The target is a thioesterase superfamily protein from Bacteroidota.

Target sequence: MTPYFAETRIRWSDLDANRHLANASYMNFTSYARMDYLRHLGIHMRDLMKWNLGPAVLREEFSFFKEGYDNEDIIITVEVTGMSKQGEMFEFTHNLYKKKDGTHMAYSRVLGVWFSMDQRKITPPPTEMLEKFQKVVAQDAKVLSLADLKNLPVKPQNINIEDWL

Starting minibinder sequence: DEEEDVEELLELEMELIAIVFKMVASGGKSFSPEDRKRIEEILSKMRKLAKNNGDFYYSIREDDGDDGSISLFVAVKIGNHMYGLQIVLFS

Predicted starting complex, target first:
């Protein structure tokens, strides 16, 4: 099955000084794709505002493969690859391709939370929204928890050498 | 050394997130002078972790106007990987 994707075009203002798609522009493109996907699911900006619900992308990691250039059409895939048990946390993955020939430009992994502006805390989204996400979550999606935000790939741990002797 | 730089970046990112959520949780629409100073220190450290000028970007918008929105965008490239965050909250 072809994943959902959004389309856009690289513009001059998206480039860095070397005339390549700027690193920060990739985050704007994936953010656009996520909002496009929400609209496709029937979730609009006005719904988020009505629910006092804000998404916060707490970590987005990119791996870059090929440069993007001015005036190229690209596609940006969107997949829901993780969700917490109550839905307050989400993981999306994105792949960016050149539309002309399918060249793989980048991969992105996004970890985020829903935040309630009126309760001022991380919160599950409304049942209506959660049900739409559950229908599209990937077959092998991860079950997330807040501990995943605190995990570093490697963190130092000292030992108490006296416990060993 | 990239692993150490990434670890520092992620700790700075977590602190930045904590400052933003603290302000929002207290009902604020702008950062205190102390928090602004700390944010500037965090961003300065993040800039130093980036190898090239194009490897660090940030944008902060505090909107105490009609909609009361806040946005924070940070992107830092270390090696062939980029790490970032994007917090956009509406009231």
């Amino acid at each position: 099955m072809t994943p959902y994707f959004a389309e856009t075009r690289i513009r001059w203002s998206d480039l860095d000084a070397n005339r390549h798609l700027a690193n920060a522009s990739y985050m704007n493109f994936t953010s656009y794709a996520r909002m496009d996907y929400l609209r496709h699911l029937g979730i609009h900006m006005r719904d988020l505002m009505k629910w006092n619900l804000g998404p916060a992308v707490l970590r987005e990691e990119f791996s870059f493969f090929k440069e993007g250039y001015d005036n190229e059409d690209i596609i940006i895939t969107v997949e829901v690859t993780g969700m917490s048990k109550q839905g307050e946390m989400f993981e999306f993955t994105h792949n960016l391709y050149k539309k002309k020939d399918g060249t793989h430009m980048a991969y992105s992994r996004v970890l985020g939370v829903w935040f309630s502006m009126d309760q001022r805390k991380i919160t599950p989204p409304p049942t209506e929204m959660l049900e739409k996400f559950q229908k599209v979550v990937a077959q092998d999606a991860k079950v997330l928890s807040l501990a995943d935000l605190k995990n570093l790939p490697v963190k130092p741990q000292n030992i108490n050498i006296e416990d060993w002797l | 050394d990239e692993e150490e730089d990434v670890e520092e970046l992620l700790e700075l990112e977590m602190e930045l997130i904590a400052i933003v959520f603290k302000m929002v949780a207290s009902g604020g629409k702008s950062f205190s002078p102390e928090d602004r100073k700390r944010i500037e220190e965090i961003l300065s450290k993040m800039r130093k972790l980036a190898k090239n000028n194009g490897d660090f970007y940030y944008s902060i918008r505090e909107d105490d106007g009609d909609d009361g929105s806040i946005s924070l965008f940070v992107a830092v490239k270390i090696g062939n990987h980029m790490y970032g965050l994007q917090i956009v909250l509406f009231s």

All structures and binding effects described here are computed predictions, not experimental measurements.

Problem: The baseline, meaning the best design so far, is initially the starting binder. Its G84, in strand 3, makes a backbone hydrogen bond with target E60. In predicted binding, is the G84→A mutant an improvement or a regression?

Solution: A large regression. No reliable binding arrangement emerges, so there are no new contacts to inspect. The strands probably meet too closely here to admit even a methyl group.

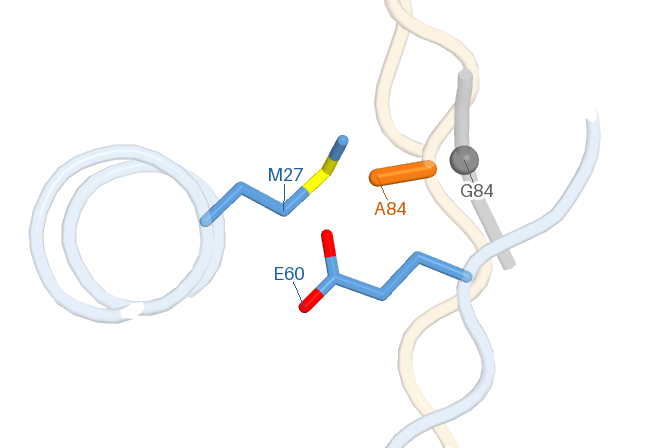
G84→A beside target M27 and E60, with the old side chain gray, the new one orange and target residues blue. Dashes in these pictures mark polar contacts in a single prediction; the text counts only contacts that most of the models share.

Problem: Binder M82, also in strand 3, rests against target N23, M27, F62 and F64 and pairs its backbone with F62. Is M82→K predicted to retain less affinity than the baseline?

Solution: Yes, far less, and the model cannot place the mutant with confidence. Burying a charge among these largely nonpolar side chains is probably costly.

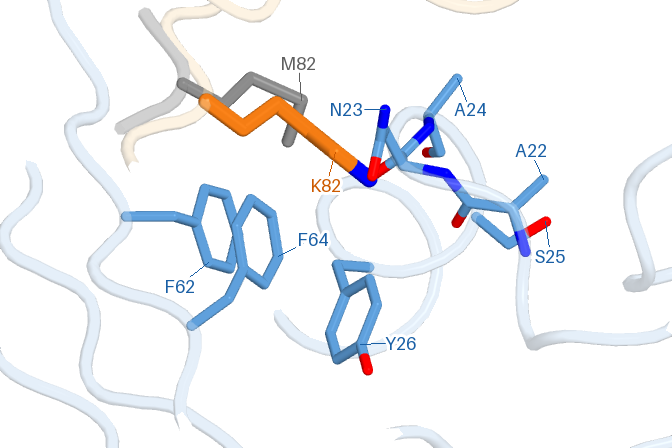
M82→K with target N23, F62 and F64.

Problem: Binder H81, in strand 3, touches and hydrogen-bonds to target S63. How does H81→K compare with the baseline in predicted affinity?

Solution: It outperforms the baseline and replaces it. K81 trades the S63 contact for a salt bridge with target E61. A long, positive side chain seems to suit this spot beside an acidic residue.

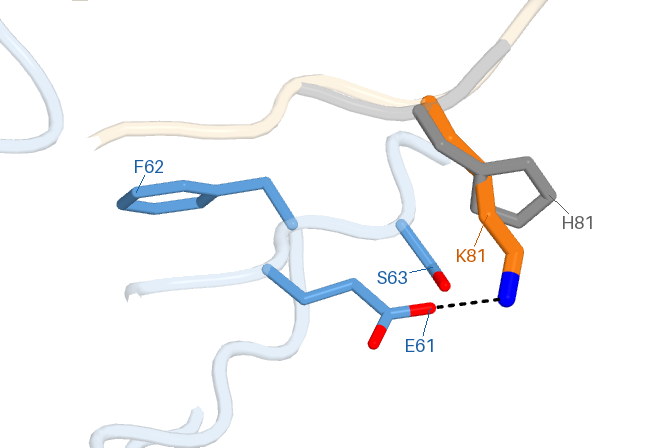
H81→K with target E61, F62 and S63.

Problem: Binder Q86, in strand 3, forms a backbone hydrogen bond with target V57. Would you expect Q86→D to destabilise the complex?

Solution: No, predicted stability stays about the same, and the swap is not kept. D86 preserves the bond, which needs no particular side chain. Binder K81 gains a hydrogen bond to target S63 without evident benefit.

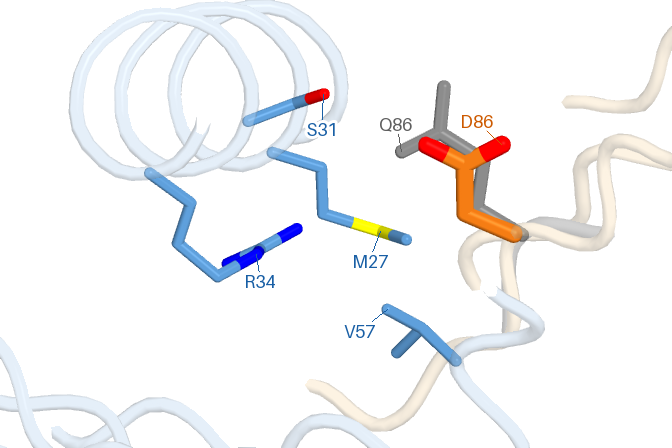
Q86→D with target S31, R34 and V57.

Problem: F21, in the binder's helix 1, nestles against target L58, V113, F115 and I122. In strand 3, L85 touches target L58, and L89 touches F115 and M117. Would a mutant with F21→L, L85→F and L89→F outcompete the baseline?

Solution: No, it is predicted to lose badly, with no dependable placement on the target. All three positions remain hydrophobic, so shape probably matters, though the responsible swap cannot be identified.

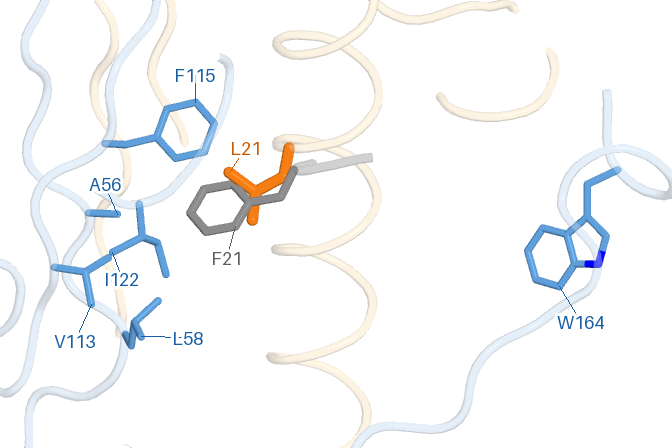
F21→L with target L58, V113, F115 and I122.

Problem: In helix 1, binder E13 forms a salt bridge with target R59, while V24 touches F115 and M117 and makes a backbone hydrogen bond to R120. V74, in strand 2, grazes target M27. Up, down or flat: predicted binding after E13→Q, V24→K and V74→S?

Solution: Sharply down, with no trustworthy complex. Losing a charge pair, putting lysine on a greasy patch near arginine and making a strand position polar could each contribute.

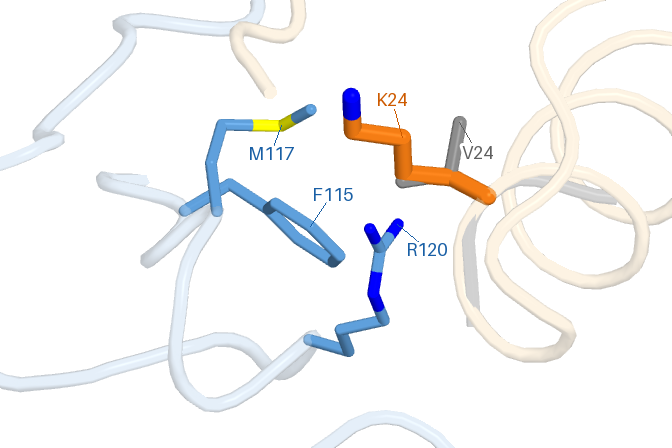
V24→K with target F115, M117 and R120.

Problem: Binder L85 lies against target L58. Is L85→K, on its own, a predicted improvement or regression?

Solution: A severe regression, leaving the binder's position uncertain. Lysine probably disrupts a snug leucine-to-leucine contact by bringing a charge where water is excluded.

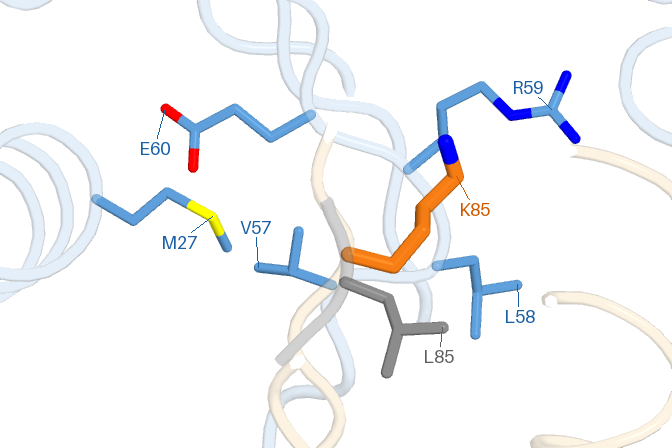
L85→K with target V57, L58 and R59.

Problem: Binder V20 in helix 1 and D35 in helix 2 have no lasting target contact, and A25 in helix 1 only brushes target R120. With V20→S, A25→Q and D35→Q, is the mutant expected to retain less affinity?

Solution: Yes, much less, and no convincing complex forms. The contacts do not explain this. The swaps may disturb the binder's own fold.

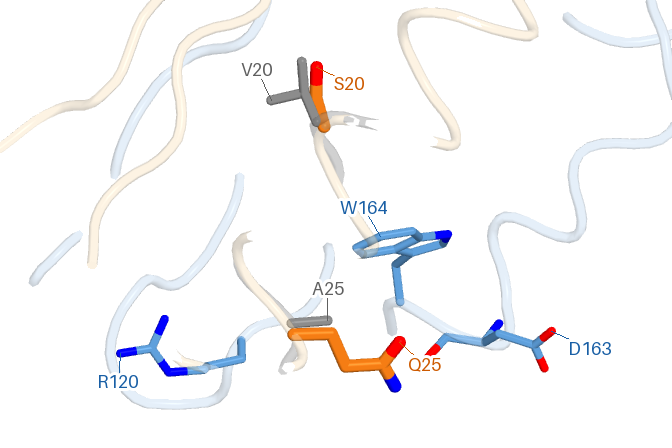
A25→Q and V20→S with target R120, D163 and W164.

Problem: Binder M82 still contacts target N23, M27, F62 and F64. How does M82→G compare with the baseline in predicted affinity?

Solution: It comes out ahead and becomes the baseline. G82 gives up the side-chain packing but keeps the backbone bond to target F62, while binder K81 switches from its E61 salt bridge to a hydrogen bond with target S63. Perhaps this site is cramped, so removing the side chain eases strand pairing, whereas lysine brought both bulk and charge.

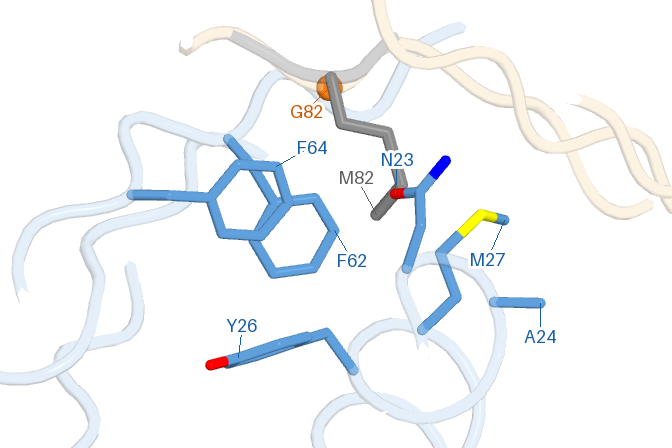
M82→G with target N23, M27, F62 and F64.

Problem: Binder E13 pairs with target R59, loop residue G27 lightly touches target R120, and L85 meets target L58. Would you expect E13→W, G27→D and L85→F to destabilise the complex?

Solution: Yes, the prediction is much worse and gives no settled arrangement. Both mutants carrying L85→F fare badly, which hints at crowding, but neither isolates it. The lost charge at 13 or reduced loop flexibility could also matter.

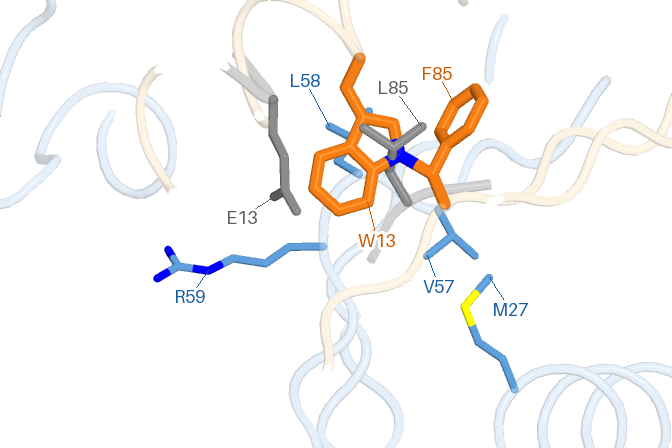
L85→F and E13→W with target M27, L58 and R59.

Problem: S91, the binder's last residue, makes only glancing contact with target N52 and M117. Would S91→W outcompete the baseline?

Solution: Probably not; the two are predicted to be evenly matched, and the baseline stays. W91 settles against target M117, and binder E7 reaches target K155. However, binder F21 loses target V113, and binder K29 approaches the similarly charged target R120. These changes may cancel out.

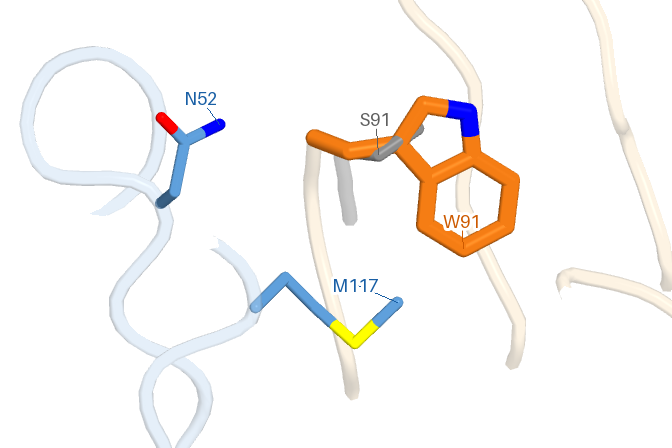
S91→W with target N52 and M117.

Problem: In helix 1, binder M14 touches target L149, and V24 contacts F115, M117 and R120. Binder Q86 pairs with the backbone of target V57. Up, down or flat: predicted binding after M14→D, V24→L and Q86→D?

Solution: Up, and all three swaps are carried forward. D14 forms a salt bridge with target R59, L24 keeps the F115 contact and the backbone bond to R120, and D86 still pairs with V57. Binder N80 loses a hydrogen bond to target F64. Since Q86→D alone made little difference earlier, the helix swaps are likelier contributors, though neither is isolated.

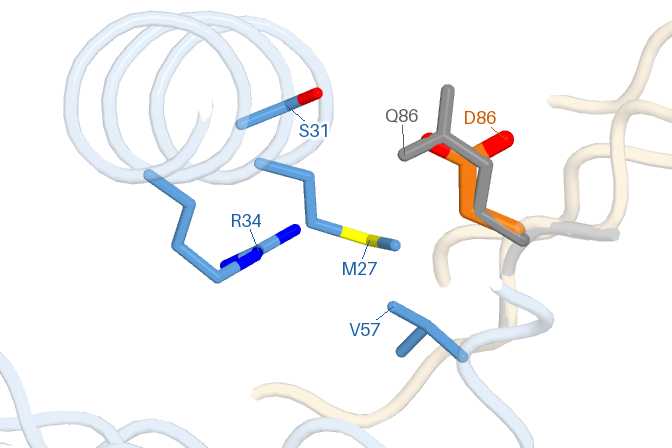
Q86→D with target M27, S31, R34 and V57.

Problem: Binder G84 remains backbone-bonded to target E60. Is G84→Y a predicted improvement or regression?

Solution: A major regression, with no reliable fit to the target. Alanine and tyrosine both fare poorly, supporting the inference that this position has no room for a side chain.

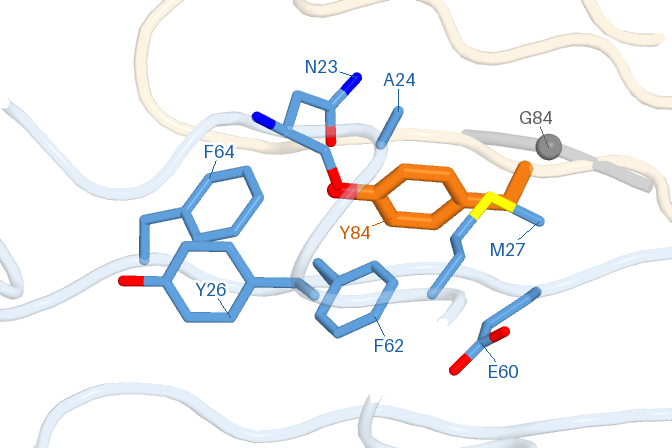
G84→Y with target M27, E60 and F62.

Problem: In strand 2, binder F73 covers target A24 and M27, and K77 lies along N23 and F64. Y83, in strand 3, leans on target E61. Is a mutant with F73→L, K77→E and Y83→W predicted to retain less affinity?

Solution: Yes, far less, and its placement is unresolved. A smaller residue at 73, a reversed charge at 77 or a larger ring at 83 could each spoil the fit.

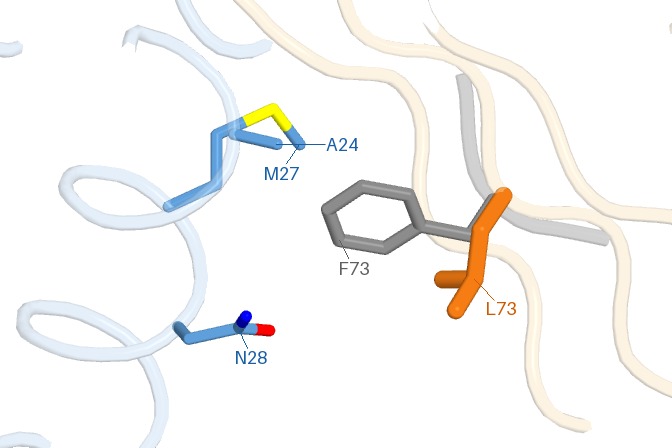
F73→L with target A24, M27 and N28.

Problem: Binder L24 touches target F115 and bonds through its backbone to R120. Loop residue D55 skims target N23, and L85 rests on target L58. How does the mutant with L24→Q, D55→N and L85→S compare in predicted affinity?

Solution: It falls far short of the baseline, yielding no credible complex. Two nonpolar contacts turn polar at once, a plausible cause, although D55→N cannot be cleared.

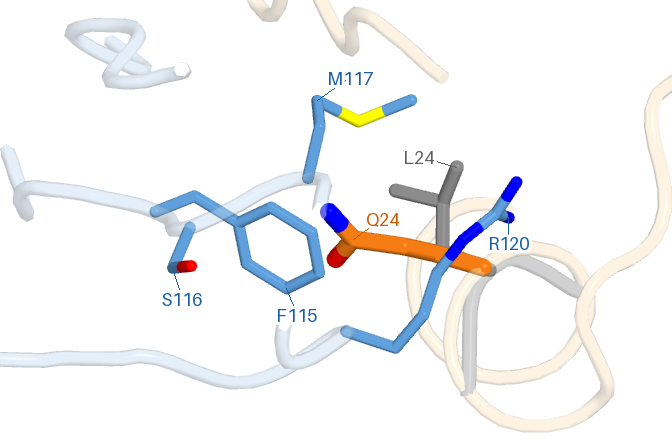
L24→Q with target F115, M117 and R120.

Problem: Binder loop residues K29 and G65 make no consistent target contact, while A75, in strand 2, touches target A24. Would you expect K29→R, G65→F and A75→I to destabilise the complex?

Solution: No, the complex is predicted to be stabilised, and this mutant becomes the baseline. I75 spreads across target N23, A24, M27 and F62, while R29 and F65 still lack stable contacts. Binder G54 gains a backbone hydrogen bond to target N23, and binder E13 loses its salt bridge to R59. Isoleucine may fill space near that vacated by M82, but the gain belongs to the three swaps together.

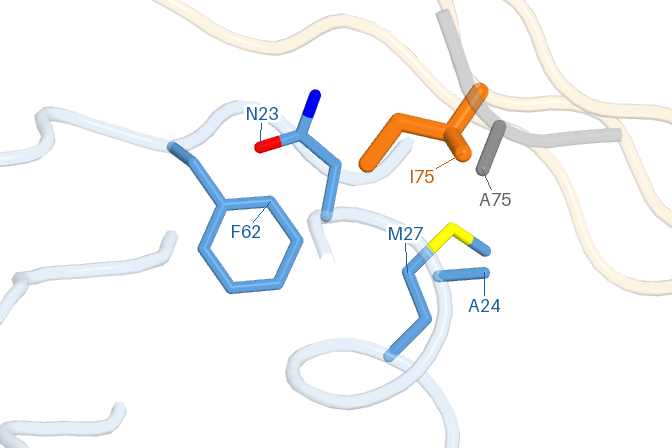
A75→I with target N23, A24, M27 and F62.

Problem: Binder I75 contacts target N23, A24, M27 and F62. G82 pairs with the backbone of target F62, and L89 meets target G54, F115 and M117. Would a mutant with I75→Y, G82→V and L89→I outcompete the baseline?

Solution: No, it is expected to lose by a wide margin, with no well-defined complex. Enlarging both 75 and 82 may overfill the space near target F62, and the altered branching at 89 may also contribute.

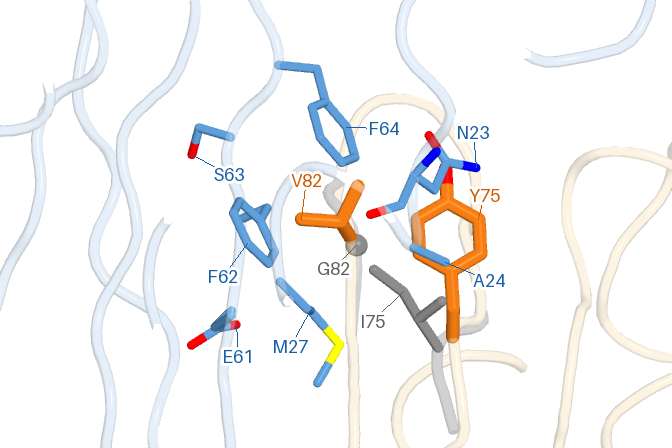
I75→Y and G82→V with target N23, M27, F62 and F64.

Problem: Binder I17, in helix 1, sits against target L58. Up, down or flat: predicted binding after I17→D?

Solution: Steeply down, and the model finds no dependable way to seat the binder. As with lysine at 85, a charge beside target L58 probably disrupts hydrophobic packing.

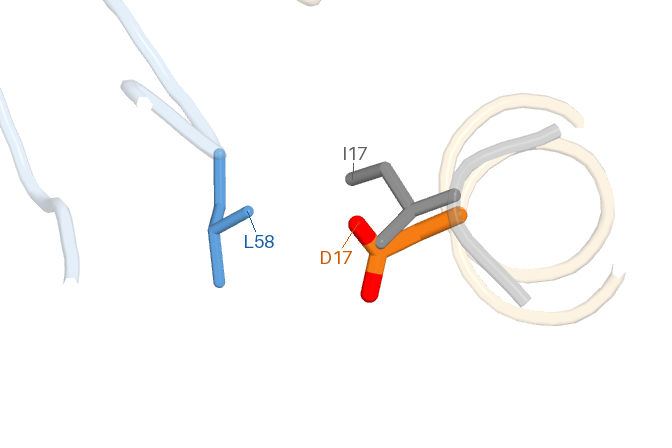
I17→D with target L58.

The best design overall carries M14→D, V24→L, K29→R, G65→F, A75→I, H81→K, M82→G and Q86→D. It is predicted to bind far better than the starting binder, with a confidently modelled interface.

Final sequence: DEEEDVEELLELEDELIAIVFKMLASGGRSFSPEDRKRIEEILSKMRKLAKNNGDFYYSIREDDFDDGSISLFVIVKIGNKGYGLDIVLFS

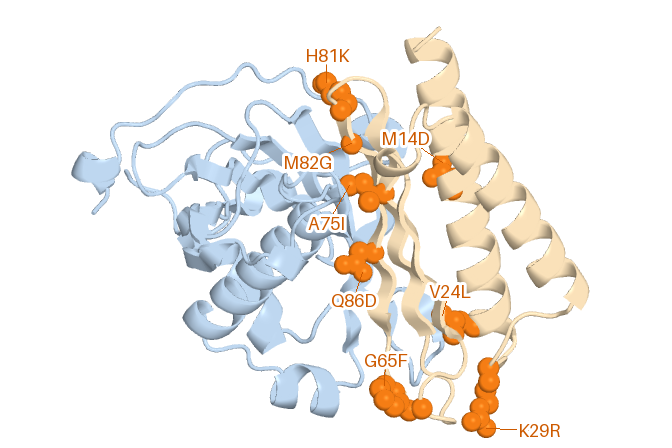
The final complex, with the target pale blue, the binder pale orange and side chains that differ from the start as orange spheres.

The predictions favor a binder strand that pairs closely with the target's strand, with binder positions 82, 84 and 86 bonding to the backbones of target F62, E60 and V57. Glycine is preferred at 82 and 84, while 86 accepts glutamine or aspartate.

Around that strand, the favored design uses well-fitted nonpolar side chains. Binder I17, F21 and L85 surround target L58, binder F21, L24 and L89 cover target F115, and binder F73 and I75 meet target A24 and M27. Of these, only 17 and 85 were changed singly. Charges appear best suited to the margins, with lysine at 81 near target E61 and S63, and an acidic residue in helix 1 facing target R59.

The predictions argue against any side chain at 84 and against charges at 17, 82 or 85. Less directly, they discourage polar residues at 24 and added bulk at 85 or at 75 and 82 together. Extra contact alone, as with tryptophan at 91, need not improve predicted binding.